Client: What are the two sequences?

Consultant: The target is the Campylobacter heat shock repressor HspR, possibly just one domain of it: MSQKVEYLISAVAKMFDIHPQTLRQYEKEGLVEPSRSDGKMRLYSAEDIERVREVLRLTRQMGVNLAGAKLILELQSKISYYESLLKEKPSKNALVKSAKYEIVFLDSKNKP

The starting binder is a nanobody, numbered sequentially along its chain: EVQLVESGGGLVQAGGSLRLSCVASGITLKDLFIAWYRQPPGNERDWVATITSRNTVYADSVKGRFTVSRDNAKNTLYLQMNSLEPEDTATYYCWDLLWGIWGQGTLVTVSS

Computed backbone of the complex, before any changes:
Amino acid sequence: MSQKVEYLISAVAKMFDIHPQTLRQYEKEGLVEPSRSDGKMRLYSAEDIERVREVLRLTRQMGVNLAGAKLILELQSKISYYESLLKEKPSKNALVKSAKYEIVFLDSKNKP
Amino acid sequence: EVQLVESGGGLVQAGGSLRLSCVASGITLKDLFIAWYRQPPGNERDWVATITSRNTVYADSVKGRFTVSRDNAKNTLYLQMNSLEPEDTATYYCWDLLWGIWGQGTLVTVSS
């Protein structure tokens, strides 16, 4: 395995100083989707590690529960998608940039 | 703003020792959840060790040979590497859980 690194659940649990059951709960909630080996063991990729980091940041550092973390991650994905669409339409994109995104064509009250 | 800068890498003979440093700026190291990773030539980054406020944990491949410590007055994390083997040759990075920030890395070469 010269170029790819994948981790068993026990190694990821050690890496983040958490219980393996926490990682199983993340999988159950759809927050992380590790692949499976031939022996059906979970294999965490670099992308999976970054996802676990983001969930831990939301839950442990910001105090968000798992349902909230899932919603935040989904909304961030939607924001990224819409931002890519705005870059594909310069006239609309330019107007949004000049008027602050949260003010002109989005509900500005969504920012406290 | 938040930056991690590794240093202390170099060429060392097998069986030798080397101490790496990771200097944090823009945030207090004592509040950080930090890991050491390494990237051997031609491979992905691989986890080495994690230090938290309560624990220090190590990958099996380095347990007993590597030690992580911190100096809060200098805002610096250290990786003491003993009994080095050619397989320890890699670029070593520190990585922050909260911000997902990587340092630029420091190269360690272990000759036989």
């Amino acid at each position: 395995m010269s170029q790819k690194v994948e981790y068993l659940i026990s190694a990821v649990a050690k890496m983040f100083d958490i219980h393996p059951q926490t990682l199983r709960q993340y999988e159950k909630e759809g927050l992380v989707e590790p692949s499976r080996s031939d022996g059906k063991m979970r294999l965490y990729s670099a992308e999976d590690i970054e996802r676990v980091r983001e969930v831990l940041r939301l839950t442990r550092q910001m105090g968000v529960n798992l349902a909230g973390a899932k919603l935040i991650l989904e909304l961030q994905s939607k924001i990224s998608y819409y931002e890519s669409l705005l870059k594909e339409k310069p006239s609309k994109n330019a107007l949004v940039k000049s008027a602050k995104y949260e003010i002109v064509f989005l509900d500005s009250k969504n920012k406290p | 703003e938040v930056q991690l800068v590794e240093s202390g890498g170099g060429l060392v003979q097998a069986g030798g020792s080397l101490r790496l440093s990771c200097v944090a700026s823009g945030i207090t190291l004592k509040d950080l959840f930090i890991a050491w990773y390494r990237q051997p030539p031609g491979n992905e980054r691989d986890w080495v060790a994690t230090i938290t406020s309560r624990n220090t944990v190590y990958a099996d491949s380095v347990k007993g040979r590597f030690t992580v410590s911190r100096d809060n007055a200098k805002n610096t994390l250290y990786l003491q590497m003993n009994s080095l083997e050619p397989e320890d040759t890699a670029t070593y990075y520190c990585w922050d859980l909260l911000w997902g920030i990587w340092g630029q890395g420091t190269l360690v070469t272990v000759s036989s």

Client: Where does it sit?

Consultant: On the target's N-terminal loop and neighboring helices. The binder's framework, including Asp46 and Trp47, lies along the target's Gln3 to Tyr7 and reaches Lys14. CDR2 meets the target's Lys14, Met15 and Asp17, while CDR1 and CDR3 share its Phe16. CDR3 also reaches its Arg53, Arg57 and Gln61. Every structure here is computed, and every verdict on binding comes from a prediction of the interface, not a measurement.

Client: What does F33I do in CDR1?

Consultant: It is predicted to be tolerated. The binder's Phe33 rests against the target's Phe16, which isoleucine only grazes. CDR2 loses some packing, but new contacts with the target's Lys14, Leu56 and Arg57 may compensate. The starting design remains the current lead.

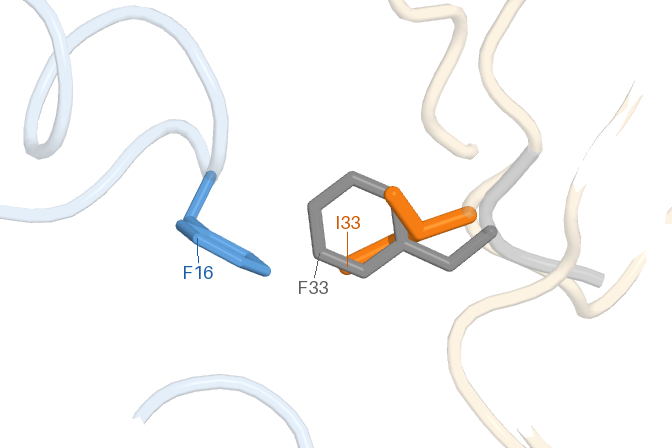
F33I beside the target's Phe16, with the old binder overlaid on the new pose, the old side chain gray, the new one orange and target residues blue. Here and below, any dashes link polar atoms that lie close in one sampled model; the description keeps to bonds found in a majority of the models.

Client: And G100L, in CDR3?

Consultant: That design is far less likely to bind, by the model. The binder's Gly100 only brushes the target's Arg53, yet with leucine no reliable pose emerges. The loop may need glycine's small size or backbone freedom.

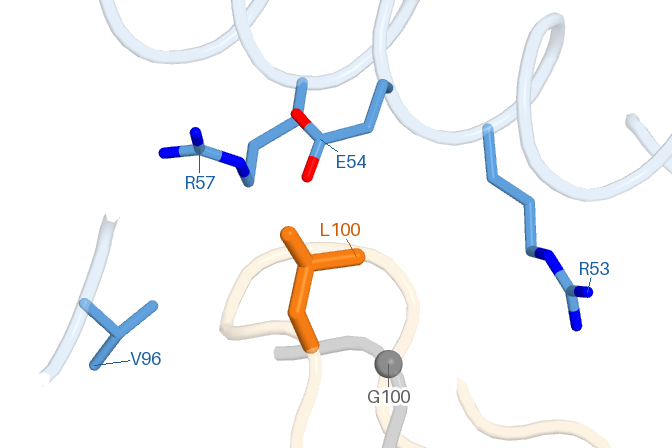
G100L with the target's Arg53, Glu54 and Arg57.

Client: What about F33Q, L97V, L98Q and G100I together?

Consultant: They are predicted to be severely damaging, leaving no convincing complex. In the current lead, Phe33 and Leu97 cover the target's Phe16, and Leu98 lies against its Arg57 and Gln61. Smaller or more polar side chains could weaken that cover, though losing glycine might be enough by itself.

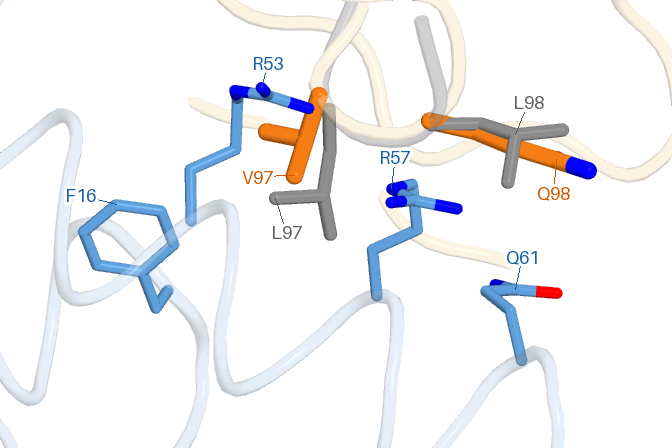
L97V and L98Q overlaid on the earlier pose, with the target's Phe16, Arg53, Arg57 and Gln61.

Client: How do F33Y, D96Y, L98K and G100V fare?

Consultant: By the model, binding becomes much less likely, and the placement is uncertain. The binder's Lys98 would bring positive charge toward the target's Arg57, while Asp96 and Gly100, both at the fringe of its Arg53, gain bulk. No single replacement can be blamed.

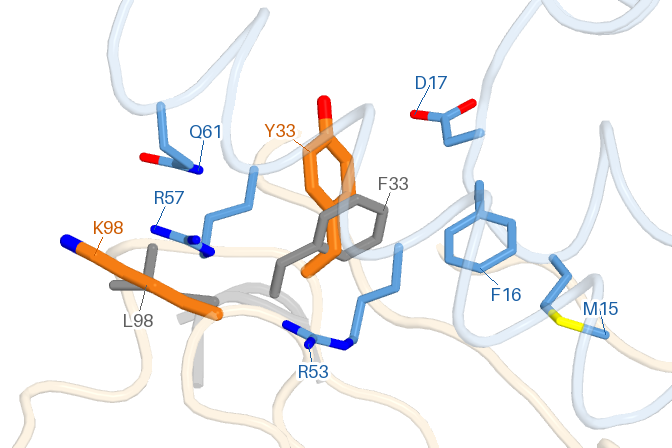
F33Y and L98K overlaid on the earlier pose, with the target's Phe16, Arg53, Arg57 and Gln61.

Client: What happens with L97A?

Consultant: The model rates it as tolerated, and the current lead stays. Alanine gives up leucine's packing on the target's Phe16 and Arg53 but keeps the backbone hydrogen bond to Arg53. Contacts with the target's Gln3 and Lys14 also slip. The leucine side chain seems dispensable here.

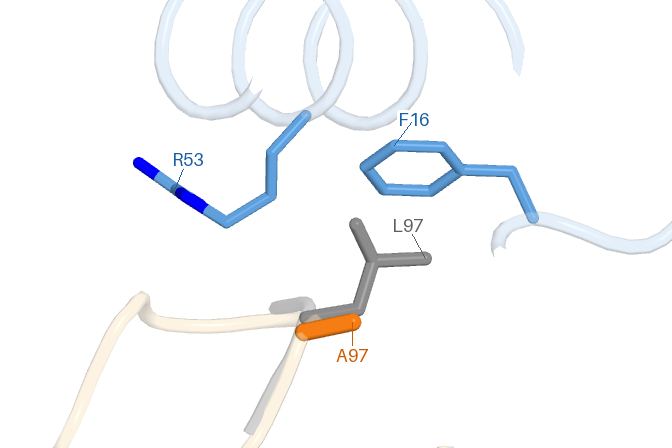
L97A with the target's Phe16 and Arg53.

Client: And G100D?

Consultant: It is predicted to be very damaging. Aspartate might seem a natural partner for the target's nearby Arg53, but the binder finds no dependable pose. Since acidic and hydrophobic replacements both fare badly, I suspect a constraint on space or loop shape.

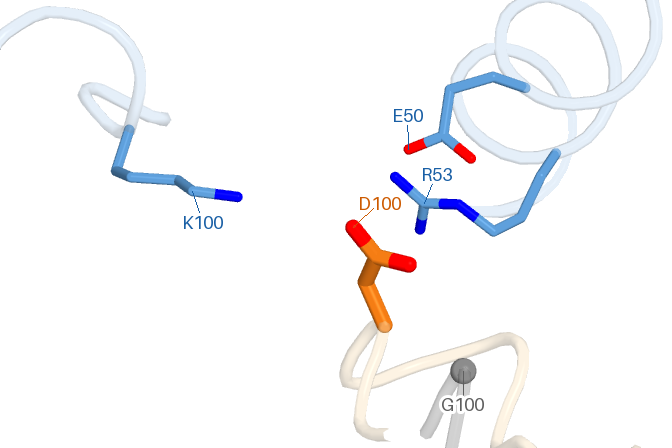
G100D with the target's Glu50, Arg53 and Lys100.

Client: What of N55D and V57I in CDR2, with L97D and L98N?

Consultant: This design is much less likely to bind, by the model, and has no trustworthy pose. The binder's Asn55 hydrogen-bonds to the target's Asp17, which aspartate could repel. Ile57 adds bulk near the target's Lys14, and CDR3 trades its leucines for polar groups. Glycine survives, so the trouble lies among these changes.

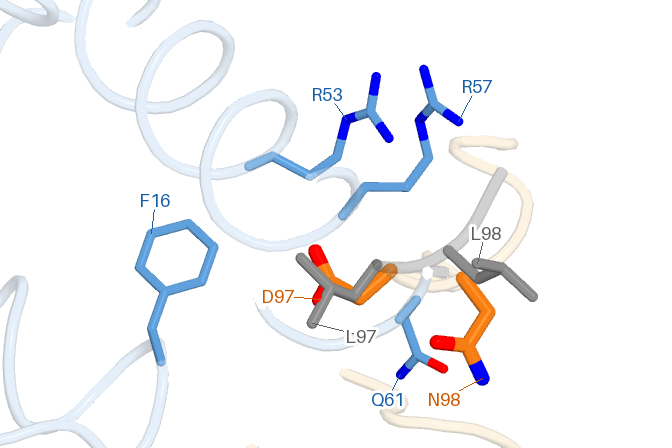
L97D and L98N overlaid on the earlier pose, with the target's Phe16, Arg53, Arg57 and Gln61.

Client: How about L97F with G100T?

Consultant: The pair is predicted to be heavily damaging. A ring at binder position 97 could in principle pack on the target's Phe16, as leucine does, but no credible arrangement appears. The missing glycine obscures what phenylalanine would do alone.

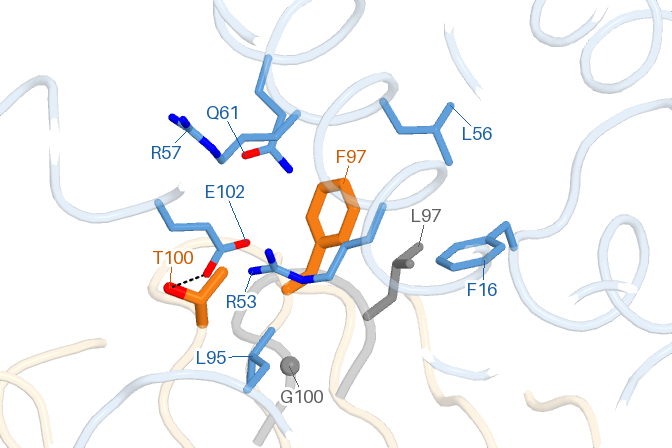
L97F and G100T with the target's Phe16, Arg53, Leu56 and Arg57.

Client: What does V57H do in CDR2?

Consultant: It is predicted to be advantageous and becomes the current lead. Valine scarcely reaches the target's Lys14, whereas histidine packs on Lys14 and Asp17 and hydrogen-bonds to Asp17. The binder's Thr52 also settles against that aspartate. A polar ring appears to suit this charged patch, enough to outweigh losses that include the salt bridge from the binder's Asp60 to the target's Lys14.

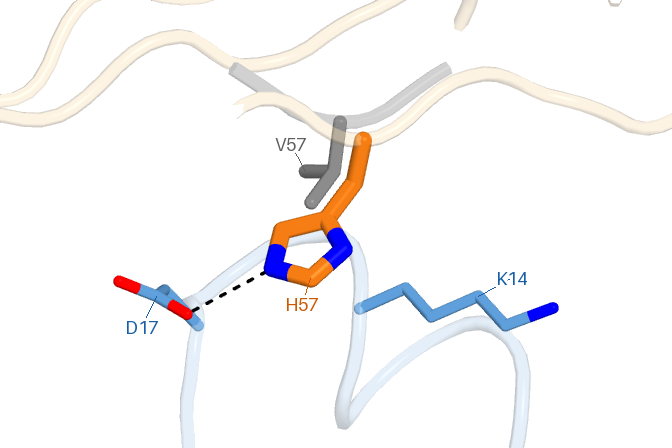
V57H with the target's Lys14 and Asp17.

Client: And F33W with L98F on that background?

Consultant: By the model, this design is more likely to bind, so both replacements carry forward. The contacts don't explain why. The binder's Trp33 only skims the target's Phe16, as Phe33 does in the His57 design. Phe98 keeps leucine's packing on the target's Gln61 and the backbone hydrogen bond that this position now makes to Arg53. Neither replacement can take sole credit.

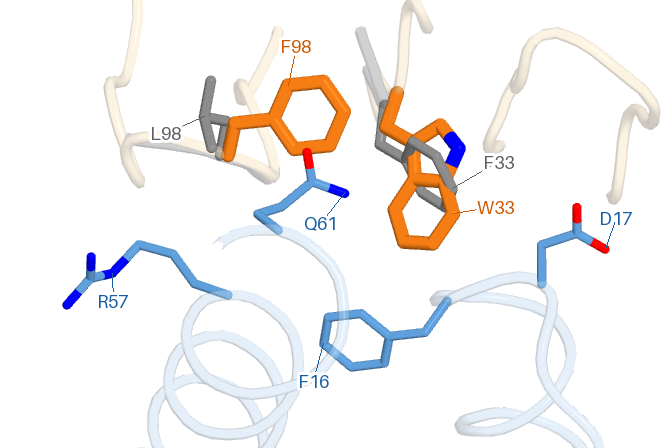
L98F and F33W with the target's Phe16, Asp17, Arg57 and Gln61.

Client: What about N55S and G100Q?

Consultant: Together they are predicted to be strongly damaging. The shorter serine loses the hydrogen bond and packing that the binder's Asn55 has with the target's Asp17. Gln100 leans on the target's Arg53, while the binder's Phe98 loses its backbone bond to that arginine and gains packing on Arg57. Either lost bond could matter.

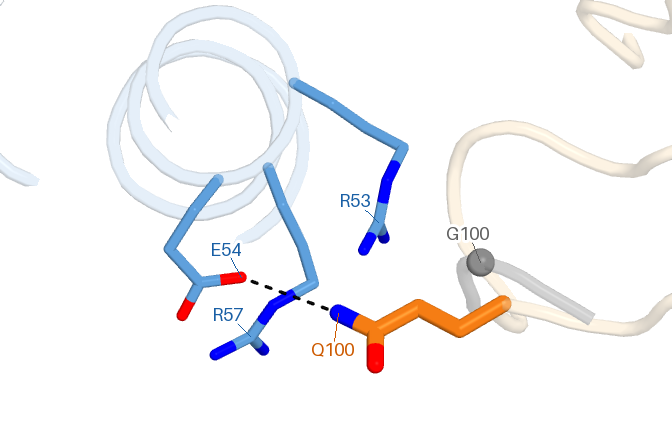
G100Q with the target's Arg53, Glu54 and Arg57.

Client: How does W99E fare in CDR3?

Consultant: It is predicted to be tolerated, leaving the current lead unchanged. Tryptophan and glutamate both sit at the edge of the target's Arg53, and no salt bridge forms. The binder's Trp33 picks up packing on the target's Asp17. Position 99 seems peripheral enough to accept very different chemistry.

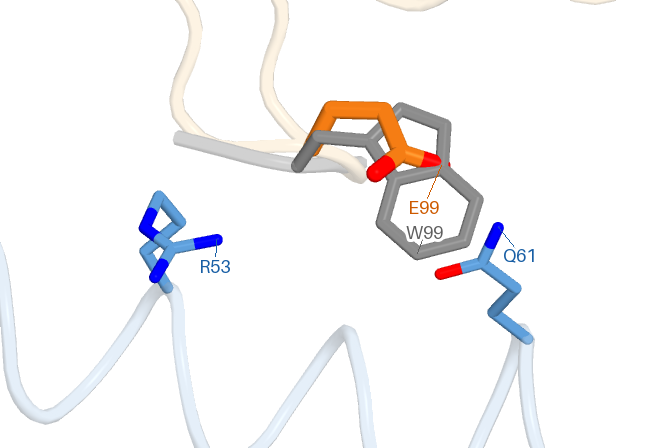
W99E with the target's Arg53 and Gln61.

Client: And W33F, W95Q, F98W and W99E together?

Consultant: The model finds this combination advantageous, making it the current lead. The binder's Trp98 spreads across the target's Arg57, Arg60 and Gln61 while keeping the backbone bond to Arg53. A broad ring plausibly suits those long side chains. The restored Phe33 packs on the target's Phe16, Gln95 gives up tryptophan's packing on Phe16 and Arg53, and Glu99 stays peripheral. The credit belongs to the set.

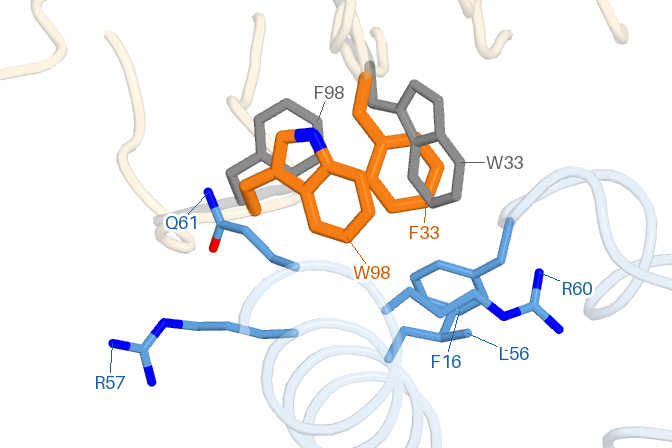
F98W and W33F with the target's Phe16, Arg57, Arg60 and Gln61.

Client: What does T50A do in CDR2?

Consultant: It makes the design less likely to bind, by the model. Alanine still touches the target's Met15 but lacks the hydroxyl that lets threonine hydrogen-bond to its backbone. That bond is probably the cost, and Thr50 stays.

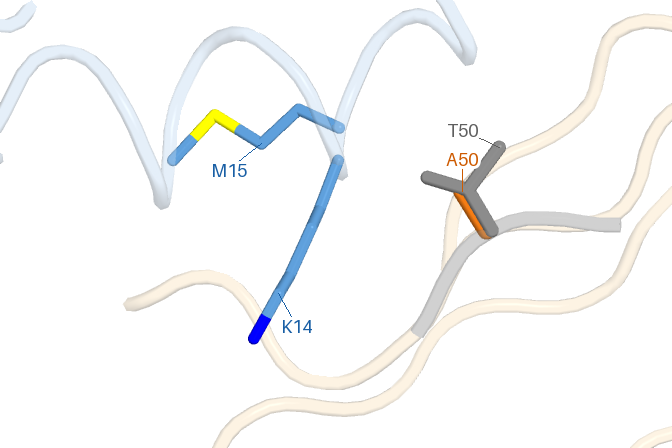
T50A with the target's Lys14 and Met15.

Client: What about L97W?

Consultant: The prediction is that it is damaging. Tryptophan keeps leucine's packing on the target's Phe16 and the backbone bond to Arg53, and even reaches Leu56. Those contacts don't account for the decline, though the bulk may strain the loop.

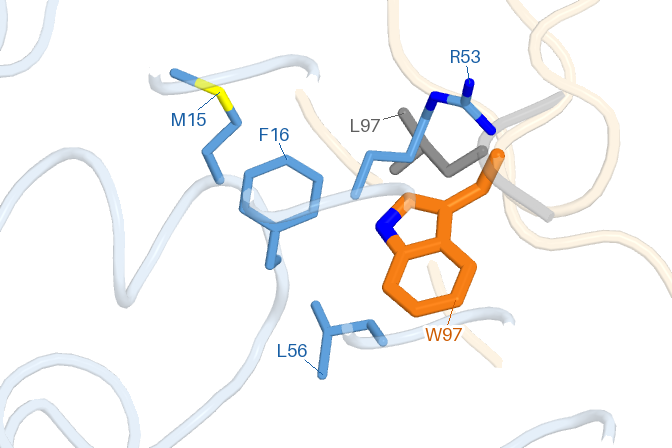
L97W with the target's Met15, Phe16, Arg53 and Leu56.

Client: And T50D?

Consultant: Binding becomes far less likely, by the model, with no reliable pose. Unlike the binder's Thr50, charged aspartate cannot donate a hydrogen bond to the target's Met15 backbone. Burying a charge beside methionine may explain why it fares worse than alanine.

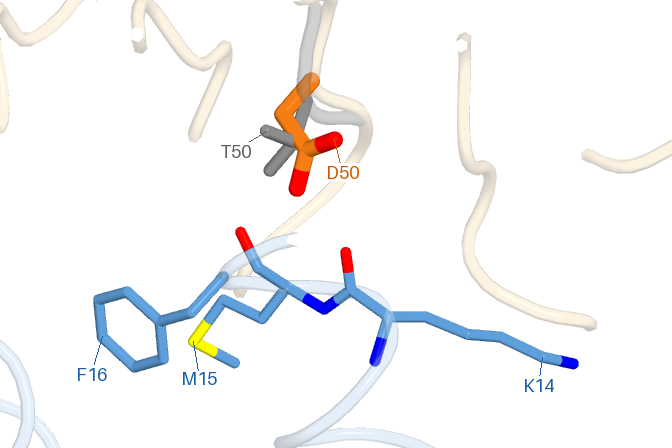
T50D overlaid on the earlier pose, with the target's Lys14, Met15 and Phe16.

Client: Which design is best overall?

Consultant: The one carrying V57H, W95Q, L98W and W99E relative to the start, with Phe33 restored. Its interface is confidently predicted, and it is far more likely to bind than the starting design, by the model: EVQLVESGGGLVQAGGSLRLSCVASGITLKDLFIAWYRQPPGNERDWVATITSRNTHYADSVKGRFTVSRDNAKNTLYLQMNSLEPEDTATYYCQDLWEGIWGQGTLVTVSS

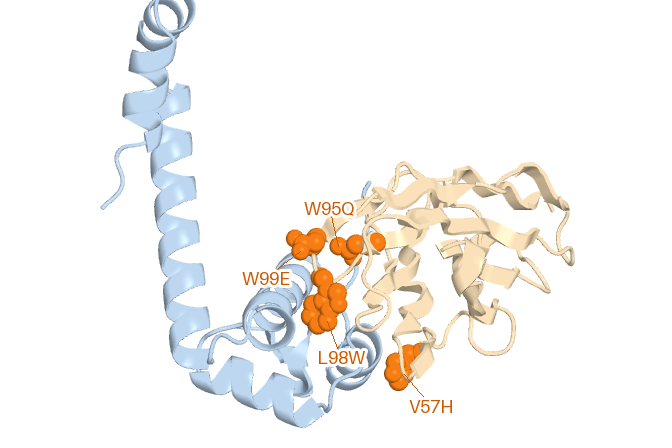
The final complex, with the target pale blue, the binder pale orange and side chains that differ from the start as orange spheres.

Client: So what does this target want from a binder?

Consultant: The predictions favor polar partners around the target's Asp17: the binder's His57, Asn55 and Thr52 for hydrogen bonds, and Arg54 for a salt bridge. They favor a small hydrogen-bond donor, Thr50, at the target's Met15. The best design covers the target's Phe16 with hydrophobic Phe33 and Leu97, although smaller side chains are tolerated at either position in the starting design. It lays aromatic Trp98 across the target's Arg57, Arg60 and Gln61, with CDR3 backbone bonds to Arg53. The binder's Asn43, Glu44, Asp46 and Trp47 hold the target's N-terminal loop, but no design here tests them.

The predictions argue against charge or a missing hydroxyl at binder position 50, tryptophan at 97, and replacing Gly100, which every design that fares well retains.